The target is the ChsH2 C-terminal OB-fold domain-containing protein from Actinomycetes.

Target sequence: MVGKVARDAATAEFFDGTARGELLLRRCHDGHLSSPYATACETCAAADLTATPAKGGGTVVSHAAAHRRDGTTLPLVIVELDEGPWWWSCVVGAEPHEVTTGARVRLHHERADGGSEAVPVFRLVAA

Starting nanobody, numbered sequentially along the chain: QVQLVETGGGLVQAGGSLRLSCATSGFDFSGLDRGWYRQAPGKERELVASITSGGSTKYADSVKGRFTISRDNAKNTISLEMNSLKPDDTAVYYCNIGFRFGILFENWGQGTQVTVSS

Predicted structure:
């Protein structure tokens, strides 16, 4: 399970997207897609970016196991989205040993208790 | 497997300086926000300084102008330069990731003690 998180002014648009089940990428005038962190296009440096939802498919390029404060372990991943941008996240519904480099994943969202924002996570796609 | 190790704390006179370092191992954190946090006895842990993956920084009002956060992604480290230290800066200092886009994980190291004498 993911921890609680609340939006601020800088993250409000991102969390509007997660409430709709989206991971909003940043798109420049030339159509390049950049990560949600981007303040300028990662390809051409254009500063005027708009939000566009990712399709939700991706590939694990790196993974590790992390210990959470409740004593459970969580597969941490770097996912290369099919659109190209990398996103740091976790895999839910799987043990760390089940996650390998090259594995296909699909976007999901989870919400902690108490009115927290929805957080983008991934699940393994069955072969 | 993921570990965070803080170093560089110590006892220093008011007005002095310290430089903290955070080594992270087990995963590449270059695409994440990073932060320094502190916790004084009997108080909640608070964010002191943060740095985005692109290098933009923010500081708590109580340390602005005196502390500088930096990152070295090649070494998977972040640092905190602390100048003009005050007794109120006495705390255990911890490094971690930033949590702006959700809590990916919450592993804490043992921290490093900073004690500022008057």
């Amino acid at each position: 399970m993911v921890g609680k998180v609340a939006r601020d002014a800088a993250t409000a648009e991102f969390f509007d997207g997660t409430a709709r089940g989206e991971l909003l990428l940043r798109r420049c005038h030339d159509g390049h897609l950049s990560s949600p962190y981007a303040t300028a296009c990662e390809t051409c440096a254009a500063a005027d970016l708009t939000a566009t939802p990712a399709k939700g498919g991706g590939t694990v390029v790196s993974h590790a196991a992390a210990h959470r404060r409740d004593g459970t372990t969580l597969p941490l991943v770097i996912v290369e989205l099919d659109e190209g941008p990398w996103w740091w996240s976790c895999v839910v519904g799987a043990e760390p040993h089940e996650v390998t480099t090259g594995a296909r994943v699909r976007l999901h969202h989870e919400r902690a208790d108490g009115g927290s924002e929805a957080v983008p996570v991934f699940r393994l796609v069955a072969a | 497997q993921v570990q965070l190790v803080e170093t560089g704390g110590g006892l220093v006179q008011a007005g002095g300086s310290l430089r903290l370092s955070c080594a992270t191992s087990g995963f590449d954190f270059s695409g994440l926000d990073r932060g320094w946090y502190r916790q004084a006895p009997g108080k909640e842990r608070e964010l002191v300084a943060s740095i985005t993956s692109g290098g933009s920084t923010k500081y708590a009002d109580s340390v602005k102008g005196r502390f500088t956060i930096s990152r070295d992604n090649a070494k998977n480290t972040i640092s905190l330069e602390m100048n003009s230290l005050k007794p109120d800066d006495t705390a255990v200092y911890y490094c971690n990731i930033g949590f702006r886009f959700g809590i990916l994980f919450e592993n804490w190291g043992q921290g490093t003690q900073v004690t500022v004498s008057s």

All structures and binding outcomes here are computer predictions, not measurements.

## Candidate 1

Problem: What does Phe99Leu/Arg100Pro/Glu106Asp do to the nanobody's CDR3?

Solution: Predicted affinity is about unchanged, so the starting sequence remains the working design. Leu99 packs on target Ser89, and Pro100 trades arginine's contact with target Thr11 for the aromatic rings of Tyr37, Trp87 and Trp88. Asp106 forms a backbone hydrogen bond with target Arg69 but lacks glutamate's salt bridge to it. Gains and losses may cancel.

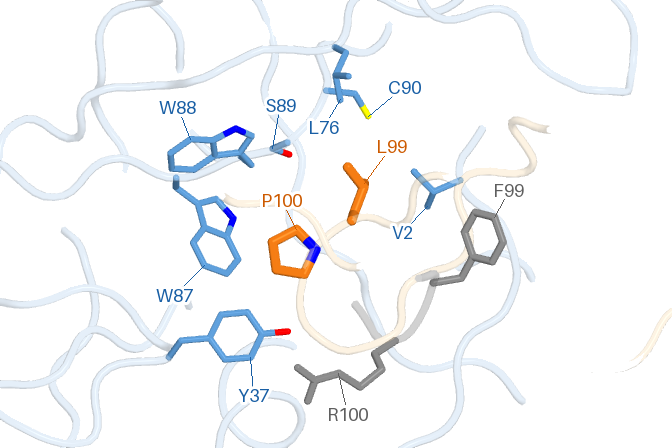
Arg100Pro and Phe99Leu near target Tyr37, Trp87, Trp88 and Ser89, with the old binder overlaid on the new pose (old side chains gray, new orange, target blue). Dashes in these pictures mark polar contacts in a single prediction; the text counts only contacts that most of the models share.

## Candidate 2

Problem: How does Thr57Pro/Phe105Leu compare?

Solution: It underperforms in silico and is dropped. Phe105 lies on target Ala66 and Leu76, whereas leucine touches Leu74 and Leu76. Position 57 in CDR2 makes no lasting contact either way, though proline could strain its backbone. The cost cannot be assigned to either change.

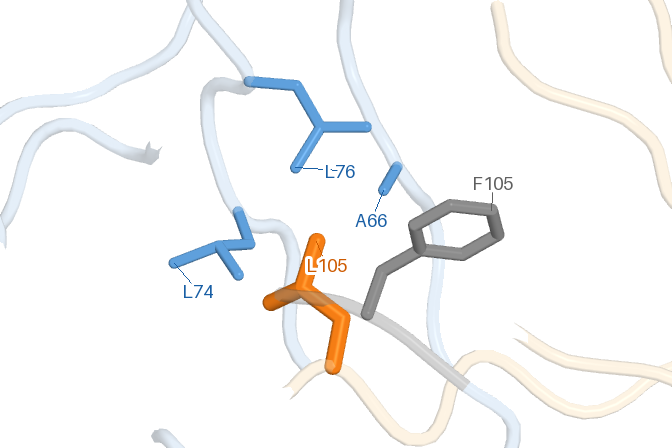
Phe105Leu beside target Ala66, Leu74 and Leu76.

## Candidate 3

Problem: What happens when Arg100Tyr/Ile103Tyr puts two more rings in CDR3?

Solution: The modelled interface deteriorates, and neither change is kept. Tyr100 reaches target Tyr37 and Trp87, but Tyr103 gives up isoleucine's packing on target Gly3 and only grazes Val5. The binder's Phe101 and Phe105 also lose target Trp87 and Ala66, respectively, suggesting that the added bulk displaces its neighbours.

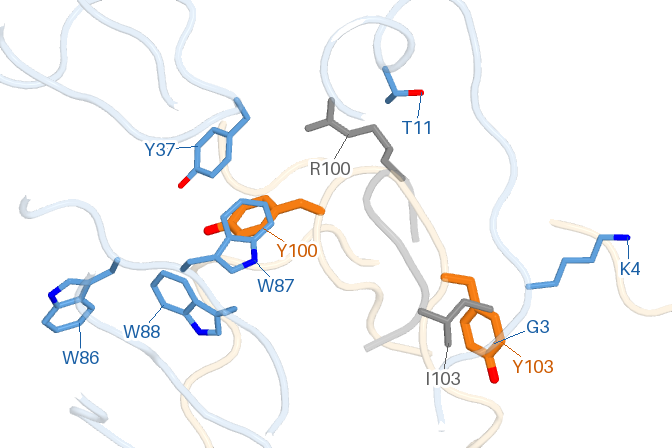
Ile103Tyr and Arg100Tyr with target Gly3, Thr11, Tyr37 and Trp87.

## Candidate 4

Problem: What is the effect of Gly31Thr/Ile103Glu/Asn107Ala?

Solution: This candidate is expected to be a far weaker binder and is discarded. It has no reliable pose, so only the old contacts offer clues. Glutamate puts a charge where Ile103 packs on target Gly3, alanine cannot make Asn107's side-chain hydrogen bond to the target's His67 backbone, and threonine adds bulk near target Tyr37 and Trp88.

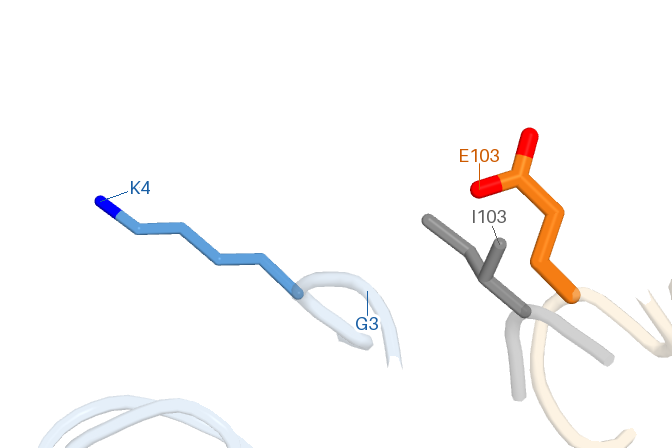
Ile103Glu near target Gly3 and Lys4.

## Candidate 5

Problem: How do the larger side chains of Gly26Ala/Leu32Trp/Arg100Phe fare?

Solution: Predicted affinity decreases sharply, and the working design stands. Originally, Gly26 skims target Ala64, Leu32 rests on Trp88 and Arg100 on Thr11. Tryptophan may be too large for Leu32's place, but the candidate's pose is too uncertain to confirm crowding.

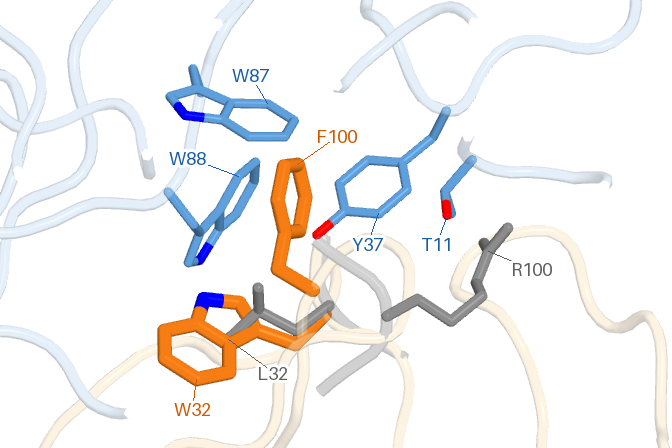
Arg100Phe and Leu32Trp overlaid on the earlier design's pose, near target Thr11, Tyr37, Trp87 and Trp88.

## Candidate 6

Problem: What does Phe99Tyr/Gly102Tyr do at two lightly engaged CDR3 positions?

Solution: The pair is predicted to impair binding and is left behind. Tyr99 loses phenylalanine's faint touch on target Val5, while Tyr102 packs on target Val5, Trp87 and Val119, far more than glycine manages. The contacts do not explain the outcome; perhaps the loop needs glycine's backbone freedom.

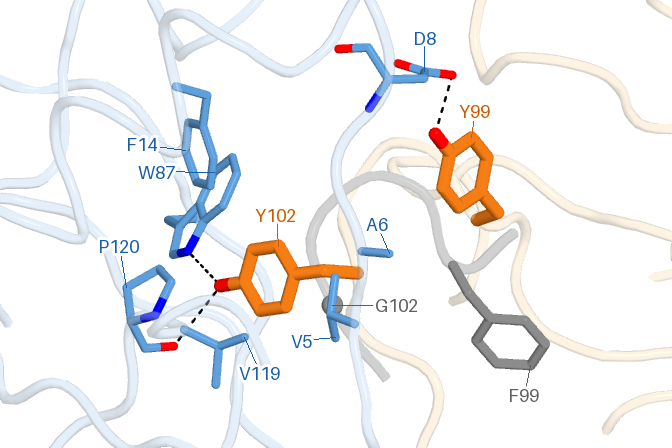
Gly102Tyr and Phe99Tyr with target Val5, Trp87 and Val119.

## Candidate 7

Problem: How does CDR1 respond to Ser30Gly/Asp33Tyr?

Solution: The candidate underperforms badly in silico and is set aside. No dependable pose emerges, although Ser30 and Asp33 only brush target Trp88 and Tyr37, respectively. Contacts say little here; glycine may loosen the loop, or tyrosine may crowd it.

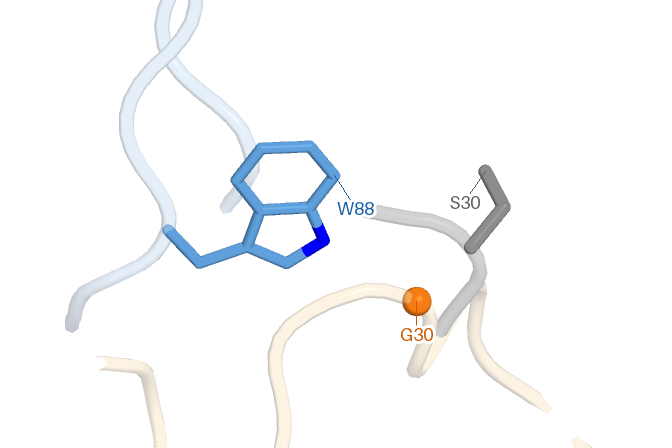
Ser30Gly near target Trp88.

## Candidate 8

Problem: What follows from Phe99Leu/Arg100Pro/Leu104Pro?

Solution: The modelled interface improves, and this becomes the working design. Leu99 again meets target Ser89, and Pro100 sits against Tyr37, Trp87 and Trp88. The binder's Asp33 gains a hydrogen bond to target Tyr37, and its Thr52 packs on that ring.

Leu104 has no lasting contact, but Pro104 lies along target Gly3, Lys4 and Val5, with a backbone hydrogen bond to Gly3. Proline restricts the backbone and may hold CDR3 against this N-terminal stretch. Comparison with candidate 1 points toward Pro104, though that candidate also differs at position 106.

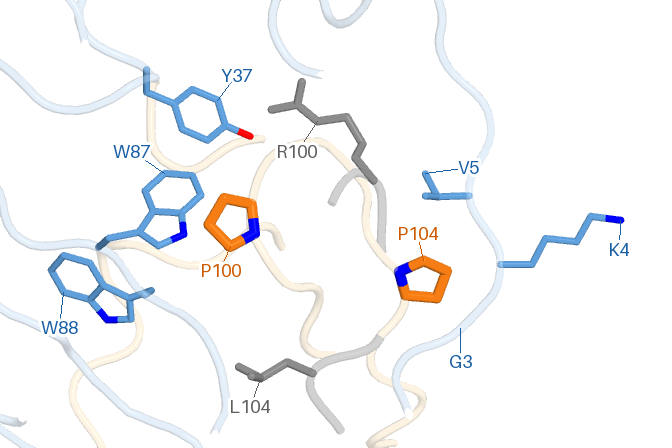
Leu104Pro and Arg100Pro with target Gly3, Lys4, Val5, Tyr37, Trp87 and Trp88, the old binder overlaid on the new pose.

## Candidate 9

Problem: What comes of adding Ser30Arg/Phe101Tyr/Pro104Glu?

Solution: Predicted affinity decreases steeply, so the changes are dropped. Tyr101 keeps phenylalanine's packing on target Thr11, Phe14, Phe15, Pro36, Tyr37 and Trp87, and adds a hydrogen bond to the Pro36 backbone. Arg30 finds no steady partner, and Glu104 loses all of proline's hold on the target's N-terminus, which seems the likeliest cause.

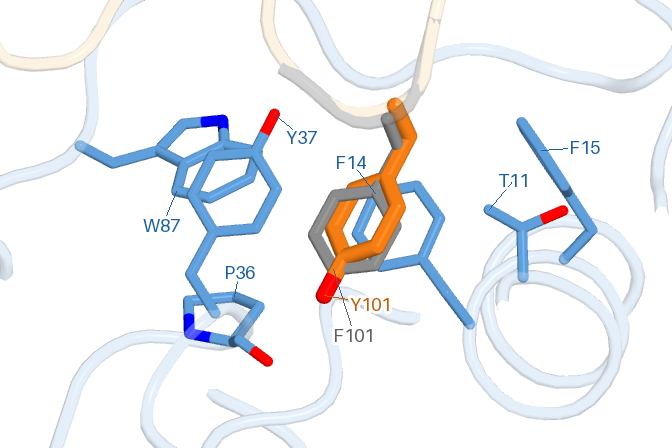
Phe101Tyr among target Thr11, Phe14, Phe15, Pro36, Tyr37 and Trp87.

## Candidate 10

Problem: What does Phe105Ile/Glu106Asp do late in CDR3?

Solution: It outperforms the working design in silico and replaces it. Ile105 keeps target Leu74 and Leu76 while shedding phenylalanine's other contacts. In the outgoing design, Glu106 shares a backbone hydrogen bond with target Arg69 but lies near the like-charged Asp70. The shorter Asp106 keeps that bond, forms a salt bridge with Arg69 and avoids Asp70.

Better charge placement is a plausible explanation, but the changes come together, and Asp106 makes no such bridge in candidate 1.

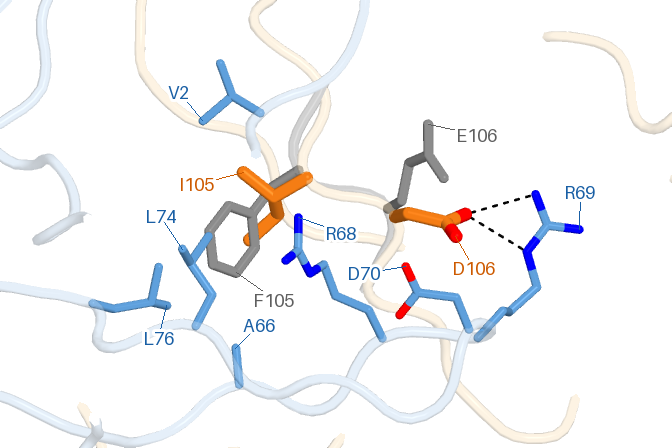
Phe105Ile and Glu106Asp with target Arg69, Asp70, Leu74 and Leu76.

## Candidate 11

Problem: What if Pro100Gly/Pro104Leu replaces both CDR3 prolines?

Solution: The result is expected to be a much weaker binder, so the prolines stay. Gly100 only grazes target Tyr37 and leaves Trp87 and Trp88. Leu104 retains the backbone hydrogen bond to target Gly3 but loses the packing on Gly3 and Lys4. The prolines probably supply both contact surface and stiffness.

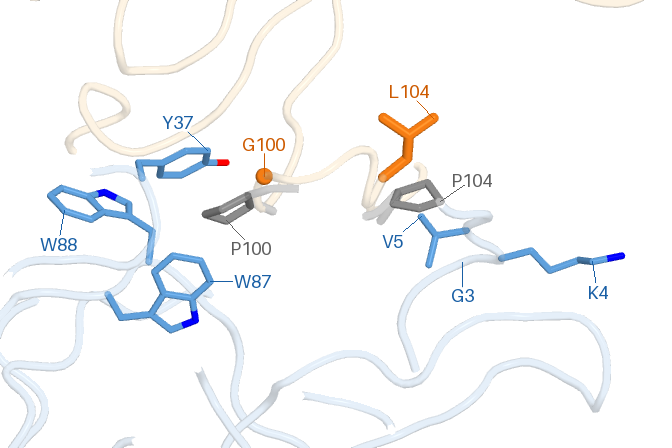
Pro104Leu and Pro100Gly with target Gly3, Lys4, Tyr37, Trp87 and Trp88.

## Candidate 12

Problem: How does Phe27Arg/Ser53Thr, in CDR1 and CDR2, perform?

Solution: The modelled interface deteriorates greatly, and the pair is rejected. Phe27 covers a largely nonpolar target patch: Ser62, His63, Ala64, Leu76, Val77, Ile78 and Trp88. Arg27 holds none of it, as might be expected of a charged group that prefers water. The binder's Phe29 moves onto target His63 and Ala64, apparently without compensating, and Thr53 loses serine's contact with target Tyr37.

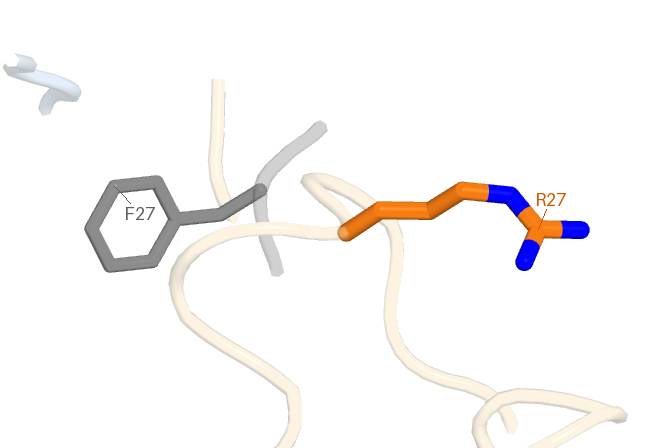
Phe27Arg, the old binder overlaid on the new pose, with no target residue near enough to draw.

## Candidate 13

Problem: What do the nonpolar changes Phe27Ile/Gly31Pro/Ile103Val produce?

Solution: They are predicted to impair binding severely and are not kept. Ile27 reaches only Ala64 and Leu76 of the target patch, and Val103 loses target Val2. Pro31 gains packing on target Ile78 and Trp88, but the binder's Asp28 loses its backbone hydrogen bond to Trp88, suggesting that CDR1 is pushed out of place.

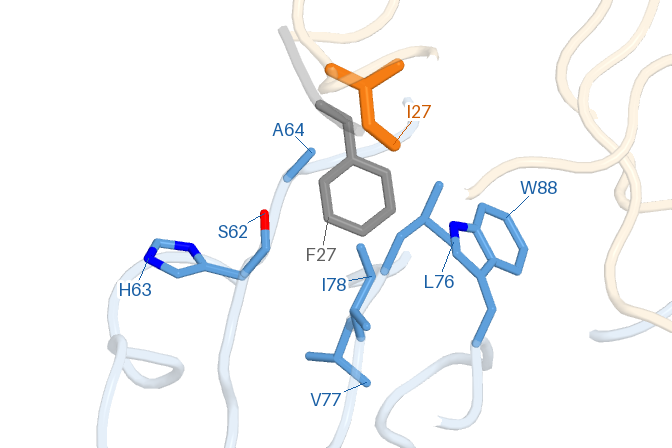
Phe27Ile with target Ser62, His63, Ala64, Leu76, Val77, Ile78 and Trp88.

## Candidate 14

Problem: Where does Gly31Ile/Lys58Trp lead?

Solution: Predicted affinity decreases markedly, and the working design holds. Trp58 in CDR2 gives up lysine's salt bridge with target Asp8 and finds no substitute. Ile31 packs on target Ile78, but the binder's Asp28 again loses its bond to target Trp88. As with proline, filling glycine's space may disturb the loop.

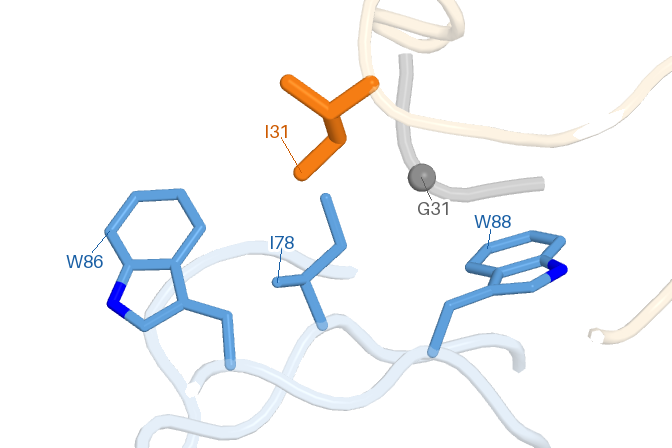
Gly31Ile near target Ile78, Trp86 and Trp88.

## Candidate 15

Problem: What is the outcome of Thr52Val/Phe101Pro/Ile103Val?

Solution: This candidate underperforms in silico and is dropped. Val103 keeps isoleucine's partners this time. Pro101 loses target Pro36 and Trp87 and, lacking an amide hydrogen, the backbone hydrogen bond to Tyr37. The binder's Val52, Asp33 and Ser53 also let go of Tyr37, so a looser grip on that residue probably contributes.

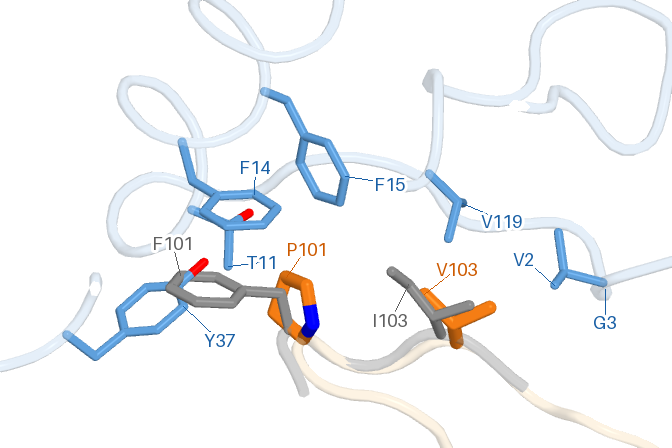
Phe101Pro and Ile103Val with target Val2, Thr11, Phe14, Phe15, Tyr37 and Val119.

## Candidate 16

Problem: What does Phe27Met/Thr52Asp/Asn107Val do across the three CDRs?

Solution: It is predicted to improve binding and becomes the working design. Met27 touches less of the target than phenylalanine but keeps the nonpolar Ala64, Leu76, Val77 and Ile78; its flexible chain may fit them more closely than isoleucine can. Asp52 stays on target Tyr37, and Val107 stays on target Ala66 while losing the hydrogen bond to His67.

The binder's Val2 and Ile103 gain target Ala64 and Phe15, respectively. The contacts do not clearly account for the improvement or single out one change.

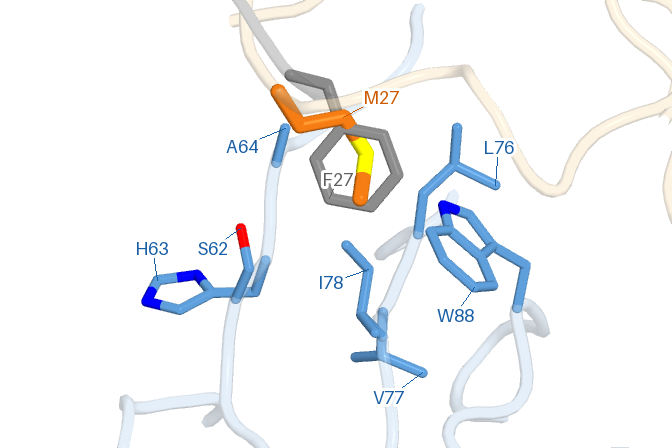
Phe27Met with target Ala64, Leu76, Val77 and Ile78.

## Candidate 17

Problem: How does Leu32Phe/Leu99Gln/Ile105Tyr compare?

Solution: The modelled interface deteriorates substantially, and the changes are discarded. Phe32 remains on target Trp88, and Gln99 moves there from Ser89. Tyr105 abandons target Val2, Leu74 and Arg68 for Trp88, Ser89, Cys90 and a hydrogen bond to the Pro120 backbone. The binder's Asp33, Asp52 and Ser53 lose contacts with target Tyr37, suggesting that crowding around Trp88 shifts the nanobody.

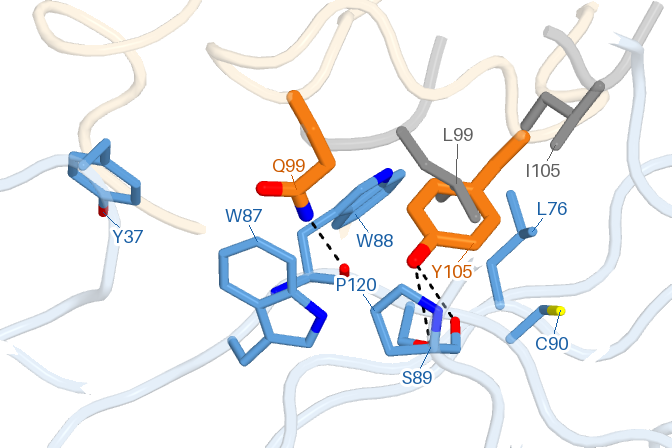
Ile105Tyr and Leu99Gln with target Trp88, Ser89, Cys90 and Pro120.

## The final design

Candidate 16 is the best overall and is expected to be a far stronger binder than the start, with a confidently modelled interface. It carries Phe27Met/Thr52Asp/Phe99Leu/Arg100Pro/Leu104Pro/Phe105Ile/Glu106Asp/Asn107Val.

Final sequence: QVQLVETGGGLVQAGGSLRLSCATSGMDFSGLDRGWYRQAPGKERELVASIDSGGSTKYADSVKGRFTISRDNAKNTISLEMNSLKPDDTAVYYCNIGLPFGIPIDVWGQGTQVTVSS

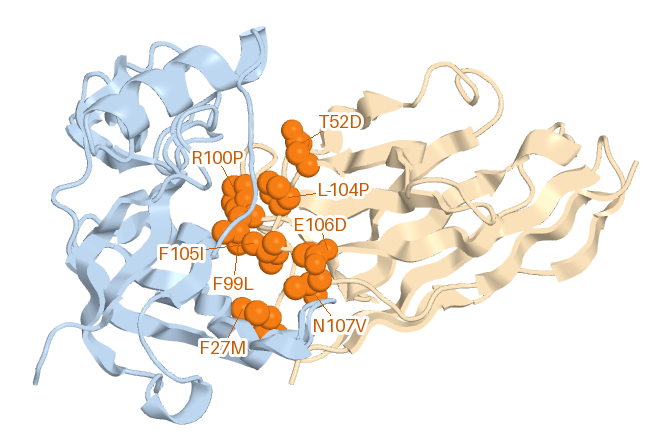
The final complex, target pale blue and binder pale orange, with side chains that differ from the start as orange spheres.

## What the target wants

The predictions favor a CDR3 that is mostly nonpolar and stiffened by proline. Pro100 lies on target Tyr37, Trp87 and Trp88, and Phe101 sits among Thr11, Phe14, Phe15, Pro36, Tyr37 and Trp87. Ile103 and Pro104 hold the target's N-terminus, while Leu99, Ile105 and Val107 offer aliphatic surfaces to Ser89, Leu74 and Ala66, respectively.

Elsewhere they favor a long nonpolar side chain at binder position 27 for the patch around target Leu76 and Ile78, and small polar residues at 33, 52 and 53 around target Tyr37. Complementary charges pair binder Lys58 with target Asp8, and binder Asp106 with target Arg69.

Every candidate combines changes, so the warnings are tentative. The predictions argue against charge at binder positions 27, 103 and 104, replacing Gly31 or Gly102, removing the CDR3 prolines, and introducing aromatic rings at 32, 33 or 100.